Student: What surface of the target does this minibinder cover? The target is an MmcB-related DNA repair protein from Methylocystis bryophila.

Target sequence: MPAESFEALTLRPEQTRSVTKGTRILLRSLGHAVLSEFPLPNGRRADLAALGRDGSIRIVEVKSSLADFRADGKWRHYQPFCDRFYFAVPLALAESLLGGEIFPGEVGLIVADAYGAAVEREAPIQALAPAARRALLVRFGALAATRLHAALHPGEP

Starting binder sequence: MSRREKRRRLLRALIKIIEAMENGESPSPDDFDRLVELAEELGDPELVERLRRIKRNYAEYISRRGDEDLLDEIRRELFEIAVRLLRARAA

A model of the two together, with the target as the first chain:
């Protein structure tokens, strides 16, 4: 079994993992419950979904290169499922984006490394309709309980 | 050289150090000397004092070896300074 398939994937997404980790640390420090790889009703997965004590929902998508960011026409597919939407990027990418790139006004910006993050640009709020919020809260809770069960009872259905 | 350009130079030097540490590399004391020099050129006395303290803490970390709490504090402070400079550039 070639171990290189795991190591090659690890080496390529290392920046993504660092930014994701730092962003998760930030969101948890702010009191949010956080799930990674959160499936959305439209079939996409959010890199991070954060649930605030007030029922607020934040989605964060990690961008680790300028090319990755420029392929981004897809952020509009996430906005129906959160109150605030952010890109999370490493410091070097943030420096480049703020130095000359157009950044959409509807999206927040988080800057992260492997050890933490900061909100560079706060996302404007686009409050979820009550029915959408209720459905997303149920989805969040069900997924959280499923993952907790798997972690506490490995091998149990 | 404009104040904006001086901030950019300092920010890029910070990012280089932060990324090196993230990759498990050990910056040299010369890297911290460079940060202090750039802050002096920028003319920000509070930042100079903060970077001199970080330089001293890093020298202590190297000398004591393995004080992970001290290293974590250094990383956090460098990151905070970088974000501060990034925000100033955007304004």
């Amino acid at each position: 079994m070639p171990a290189e398939s795991f190591e090659a994937l690890t080496l390529r997404p290392e920046q993504t993992r660092s930014v994701t980790k730092g962003t998760r640390i930030l969101l948890r420090s702010l009191g949010h419950a956080v799930l990674s790889e959160f499936p959305l009703p439209n079939g996409r997965r959010a890199d991070l979904a954060a649930l605030g004590r007030d029922g607020s929902i934040r989605i964060v998508e990690v961008k680790s290169s300028l090319a990755d960011f420029r392929a981004d026409g897809k952020w509009r597919h996430y906005q129906p499922f959160c109150d605030r939407f952010y890109f999370a990027v490493p410091l070097a990418l943030a420096e480049s984006l703020l130095g000359g790139e157009i950044f959409p006004g509807e999206v927040g910006l988080i800057v992260a490394d492997a050890y933490g993050a900061a909100v560079e640009r706060e996302a404007p709020i686009q409050a979820l309709a009550p029915a959408a919020r209720r459905a997303l809260l149920v989805r969040f809770g069900a997924l959280a309980a499923t993952r907790l069960h798997a972690a506490l009872h490995p091998g149990e259905p | 050289m404009s104040r904006r350009e001086k901030r950019r130079r300092l920010l890029r030097a910070l990012i280089k150090i932060i990324e090196a540490m993230e990759n498990g590399e050990s910056p040299s004391p010369d890297d911290f000397d460079r940060l202090v020099e750039l802050a002096e050129e920028l003319g920000d006395p509070e930042l100079v004092e903060r970077l001199r303290r970080i330089k001293r803490n890093y020298a202590e970390y190297i000398s004591r070896r393995g004080d992970e709490d001290l290293l974590d504090e250094i990383r956090r402070e460098l990151f905070e300074i970088a974000v501060r400079l990034l925000r100033a550039r955007a304004a």

Tutor: It covers a helix bearing the target's L91, E95 and L98, and neighboring strands from V111 to E120, with Y115 in their connecting loop. The binder meets these with helices 1 and 4. All structures and binding effects here are computed rather than measured.

Student: Each variant builds on the parent, the best design so far. What does F79Y/R87K/A90Y do to the starting binder?

Tutor: It comes out far behind in the prediction, with no reliable pose. In the parent, F79 nestles among the target's L91, V111, A112, D113 and A117, while R87 bonds to E120 and the V119 backbone. A90 has no stable partner. Burying a hydroxyl or shortening the arginine could each be costly.

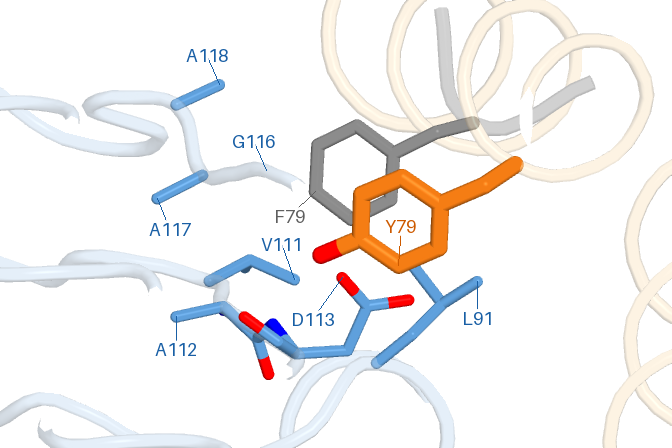
F79Y is shown near the target's L91, V111 and A117, with the old side chain gray, the new one orange and target residues blue. Each close-up shows one of several predicted models, with close polar atoms joined by dashes; the text follows the consensus of the predictions, so the two can differ.

Student: What about R75E/L86R?

Tutor: Computed binding goes down sharply, and again the placement is uncertain. The binder's R75 lies against the target's Y115, and L86 against A94, E95 and L98. A charge may fit poorly in leucine's largely greasy site, though the reversal at 75 could also contribute.

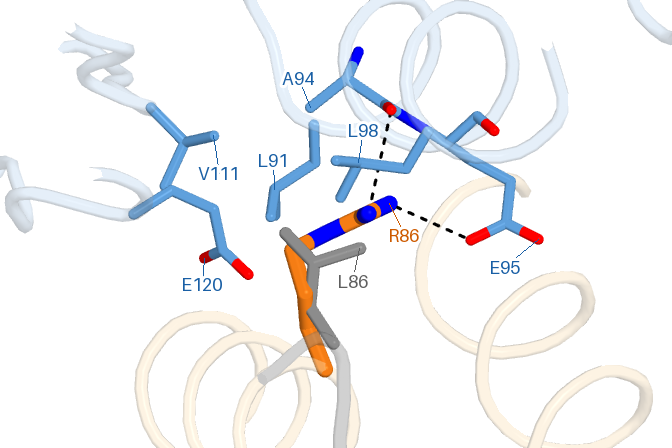
L86R appears with the target's A94, E95 and L98.

Student: And E77G/E80N, on helix 4?

Tutor: The modelled interaction gets stronger, making this the parent. Neither position holds a steady contact before or after, and the binder's E22 now sits near the like-charged target D113, so contacts don't explain the gain. Shedding negative charge might suit this acidic surface.

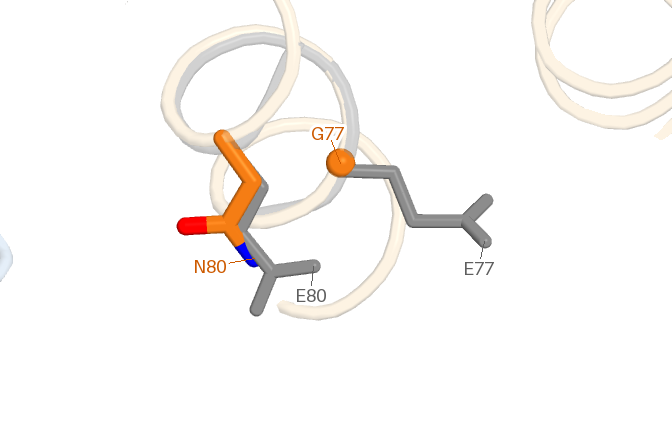
E77G and E80N are shown with no target residue close enough to draw.

Student: How does I15V/F79L fare?

Tutor: It is predicted to weaken binding. Binder residue 15 keeps the target's L91 but loses A92. Leucine at 79 retains only A117 of the ring's partners, although the binder's V83 picks up V111 and E120. I suspect leucine underfills the ring's site.

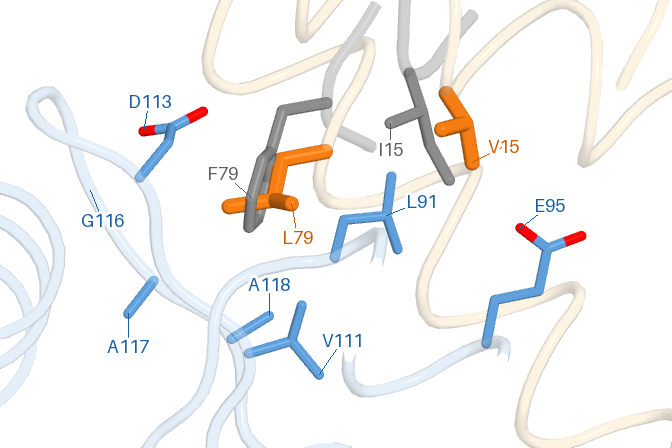
F79L and I15V are drawn with the target's L91, V111 and A117.

Student: What happens with L11F/S28A/K55R?

Tutor: This variant comes out ahead in the prediction and becomes the parent. Where L11 met only the target's E95, F11 also reaches L91. The binder's I18 moves from L91 to D113 and M21 gains a backbone hydrogen bond to Y115, while I15 loses A92 and R89 loses its E95 salt bridge. Covering L91 with a ring plausibly helps, though the substitutions at 28 and 55, away from the interface, may count too.

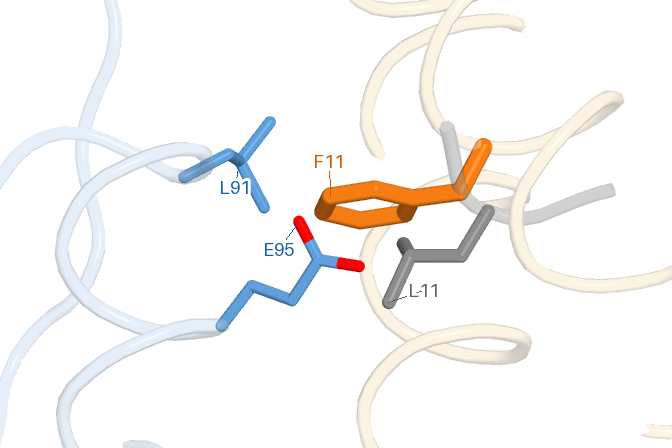
L11F sits beside the target's L91 and E95.

Student: What follows from E22Y/R76H?

Tutor: The modelled interaction gets much weaker. Binder residue 22 trades the target's D113 and A114 for hydrogen bonds to S18 and the E14 backbone. The parent's R76 forms a salt bridge with D113 and rests on Y115. Histidine stays with Y115 but loses the bridge, perhaps because it is shorter and mostly neutral.

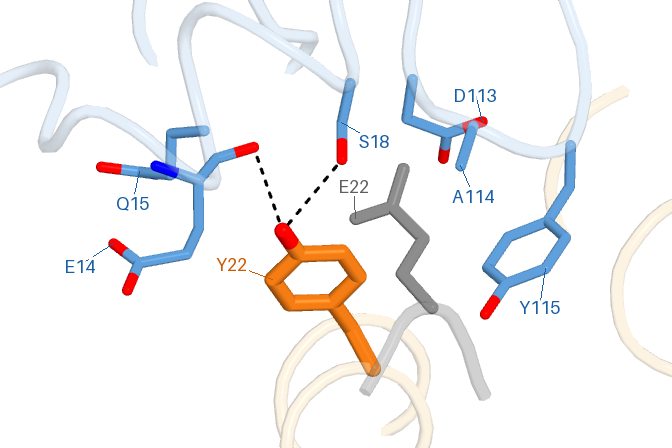
E22Y is shown with the target's E14, S18, D113 and A114.

Student: Suppose the charges are reversed, with E19K/R76E?

Tutor: Computed binding drops steeply. The binder's E19 only grazes the target's Q15, and K19 has no steady partner. E76 loses both D113 and Y115, which looks like the larger problem, since an acid would repel D113.

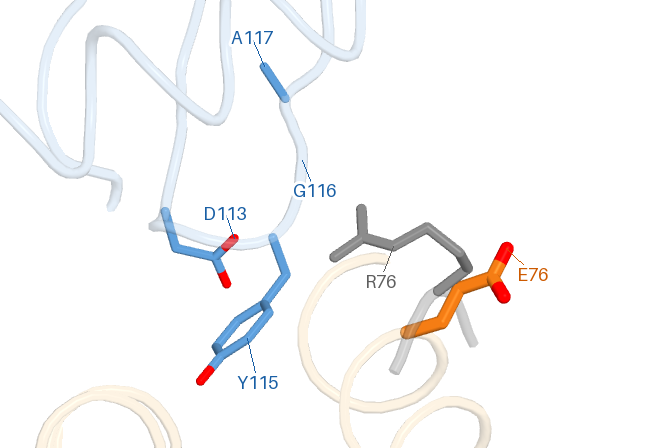
R76E appears near the target's D113 and Y115.

Student: How about I15L/R76M?

Tutor: It falls far behind in the prediction. The binder's L15 adds the target's A92 to its L91 contact, but M76 lets go of D113 and Y115, and I18 also leaves D113. Methionine is long and flexible, yet has no charge to pair with aspartate.

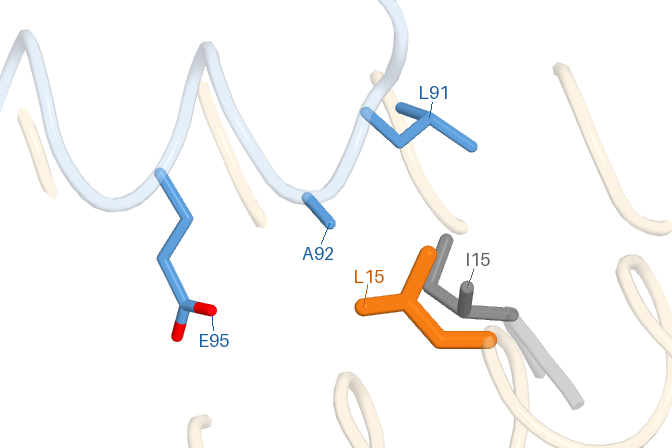
I15L is drawn with the target's L91, A92 and E95.

Student: And R76S/L86N?

Tutor: That pair is predicted to weaken binding greatly, and no dependable pose emerges. Small polar side chains probably replace neither the binder's reach from 76 to the target's D113 nor its packing from 86 against A94 and L98.

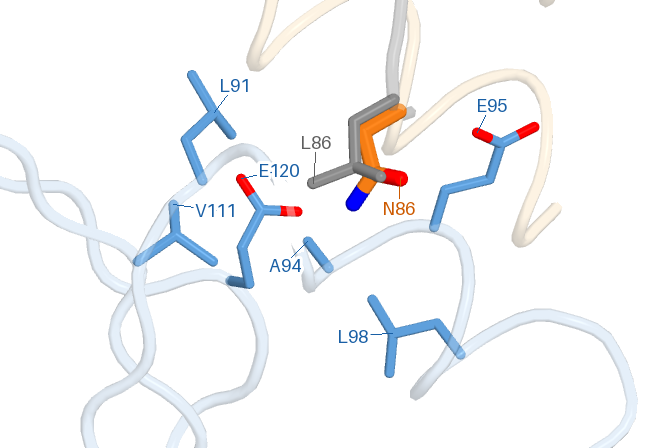
L86N is shown among the target's A94, E95 and L98.

Student: What does I18Q/R87K/R89I do?

Tutor: Computed binding goes down a long way. The binder's Q18 only brushes the target's D113, where isoleucine packed, and residue 89 loses its faint contacts. K87 still touches E120 but lacks the salt bridge and the hydrogen bond to the V119 backbone. Arginine's branched tip may be needed to bond with both.

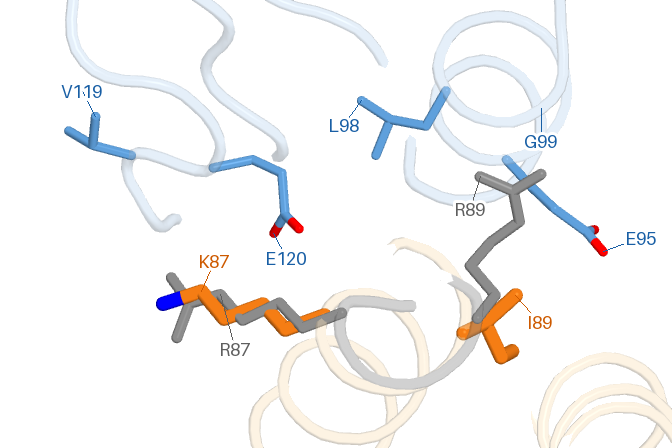
R87K and R89I appear with the target's E95, L98, V119 and E120.

Student: What about I15V/L47A?

Tutor: The modelled interaction strengthens, and both substitutions carry forward. The binder's V15 touches the target's L91 as isoleucine did, and position 47 on helix 3 stays out of contact, so the contacts offer no explanation. Valine is evidently acceptable here, which casts more suspicion on F79L in the earlier pairing.

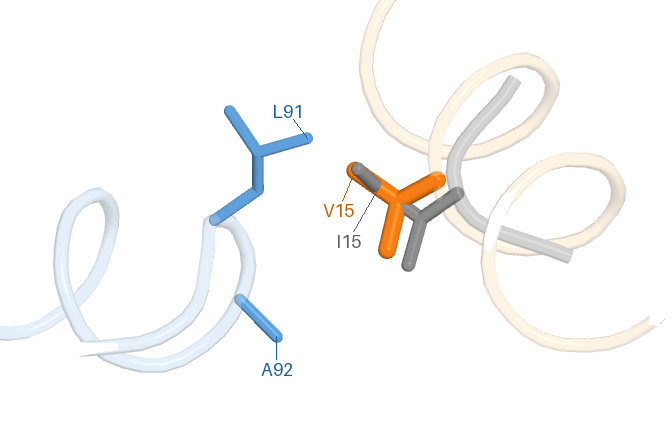
I15V is drawn beside the target's L91 and A92.

Student: How does R8H/A82S/R89S compare?

Tutor: It comes out behind in the prediction. In this parent, the binder's R8 and R89 both form salt bridges with the target's E95. H8 offers a hydrogen bond instead, S89 makes no steady contact, and S82 still touches L91. Lost charge pairing is a plausible cause, though the binder's I18 and E22 also stop packing on D113.

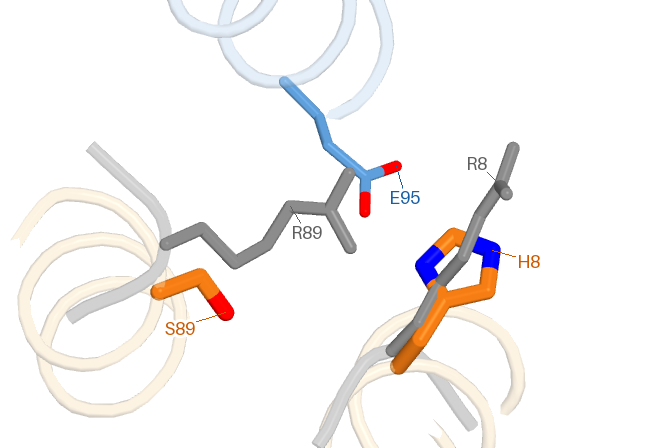
R8H and R89S are shown with the target's E95.

Student: And F11L/A82L?

Tutor: Computed binding goes down, and the pose shifts. The binder's L11 leaves the target's L91 for A94 and L98, keeping E95, while L82 touches A94 as well as L91. Across the interface, R76 loses D113 and Y115. Redistributing bulk around L91 may pull the binder off that loop.

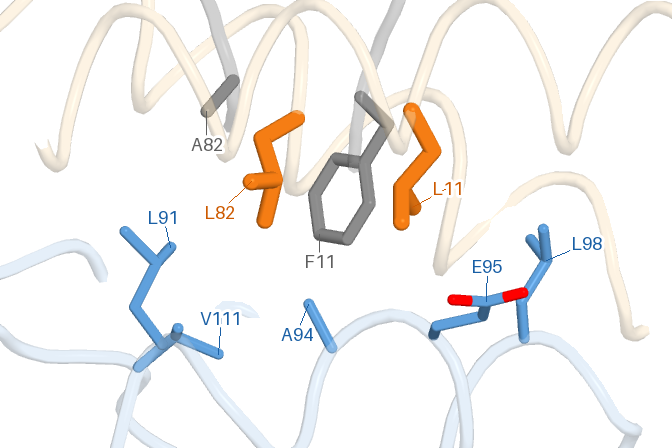
F11L and A82L appear around the target's L91, A94, E95 and L98.

Student: What comes of I18F/R75Y/R76M?

Tutor: Predicted binding is far weaker. The binder's F18 adds the target's L91, but V15 loses it. Y75 lies on Y115 without arginine's hydrogen bond, and M76 hardly reaches Y115 and gives up the D113 salt bridge. Nonpolar packing apparently doesn't make up for those polar bonds.

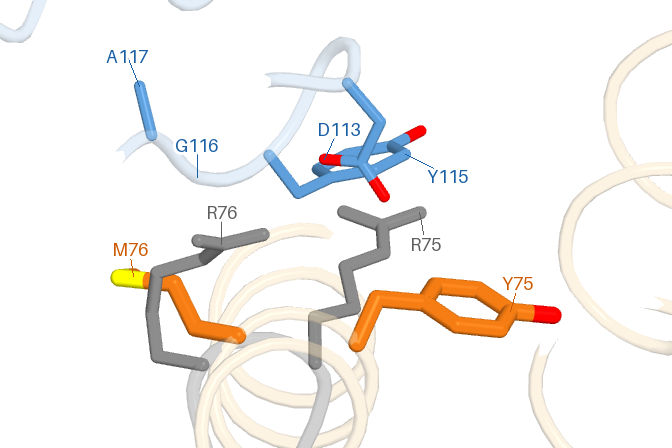
R76M and R75Y are drawn with the target's D113 and Y115.

Student: What about E19D/A91R?

Tutor: The modelled interaction gets weaker. Binder residue 19 skims the target around Q15 in both forms, and the binder's residue 91 has no steady contact in either. E22 loses its hydrogen bond to the target's A114 backbone, but the contacts don't show why.

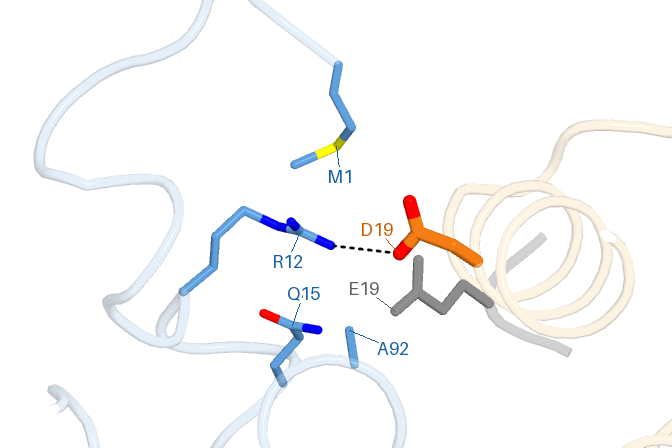
E19D is shown near the target's R12, Q15 and A92.

Student: How does V83A/R89K do?

Tutor: The prediction puts it behind the parent. The binder's V83 packs against the target's A118, whereas alanine only grazes its surroundings. K89 keeps the E95 salt bridge but loses arginine's packing there. Both may loosen the fit.

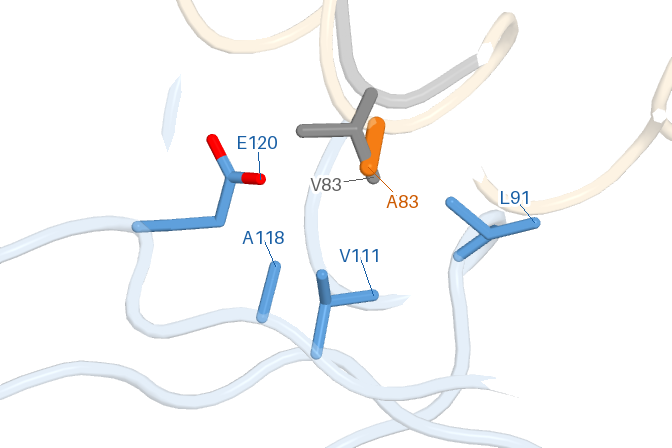
V83A appears with the target's L91, V111, A118 and E120.

Student: And A82L/V83Y/R89G?

Tutor: Computed binding plunges, leaving no trustworthy pose. The binder's A82 and V83 lie against the target's L91 and A118, where larger side chains could crowd the interface. Glycine at 89 also removes the side chain that pairs with E95.

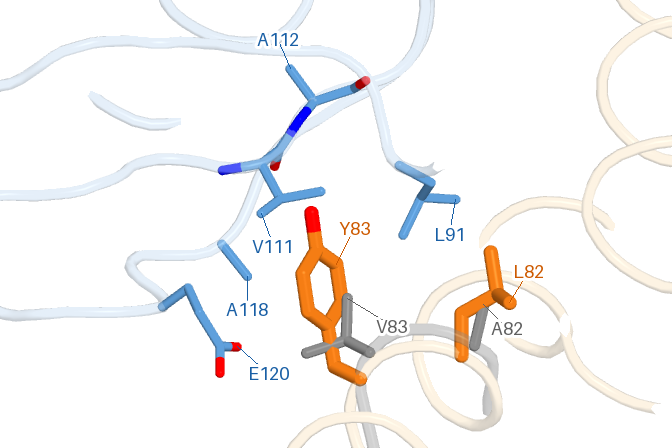
V83Y and A82L are laid onto the earlier design's pose, near the target's L91, V111 and A118.

Student: What does V15I/R76Y give?

Tutor: It is predicted to weaken binding substantially. Binder residue 15 touches the target's L91 either way. Y76 rests on G116 instead of engaging D113 and Y115, and the binder's I18 and E22 stop packing on that loop. The missing arginine is the likelier cause.

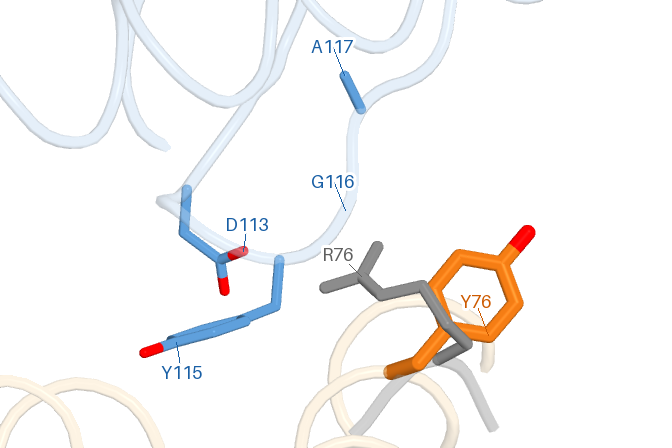
R76Y is drawn with the target's D113, Y115 and G116.

Student: Which design is best overall?

Tutor: The one carrying L11F/I15V/S28A/L47A/K55R/E77G/E80N. It comes out far ahead of the start in the prediction, with a confidently modelled interface.

Final binder sequence: MSRREKRRRLFRALVKIIEAMENGESPAPDDFDRLVELAEELGDPEAVERLRRIRRNYAEYISRRGDEDLLDEIRRGLFNIAVRLLRARAA

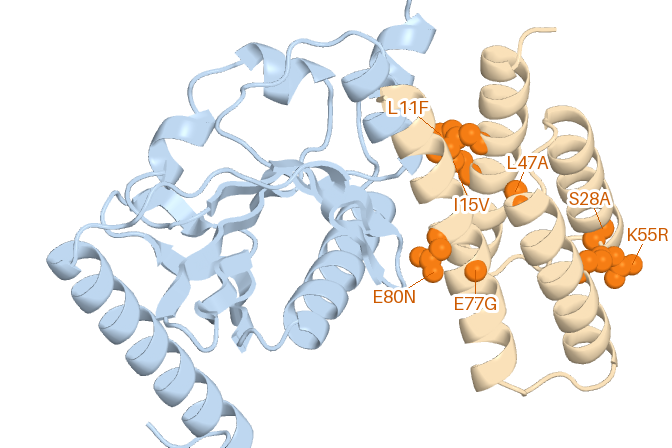
The final complex shows the target in pale blue and the binder in pale orange, with side chains that differ from the start as orange spheres.

Student: So what does this target want from a binder?

Tutor: The predictions favor a snug nonpolar center bordered by arginines. Around the target's L91 and the adjacent strands, that means phenylalanine at binder positions 11 and 79, valine at 15 and 83, a small alanine at 82, and leucine at 86 against L98. The binder's I18 and E22 lie along D113 and A114.

At the border, the binder's R76 pairs with the target's D113, R75 meets Y115, R87 holds E120 and the V119 backbone, and R8, R12 and R89 pair with E95. The most consistent pattern is at 76, where every variant lacking arginine falls far behind in predicted binding.

Since substitutions always come in groups, these preferences are inferences. The predictions argue against replacing R76 or R87, putting polar side chains at 86, exchanging F79 for leucine or tyrosine, enlarging 82, and making 83 much larger or smaller.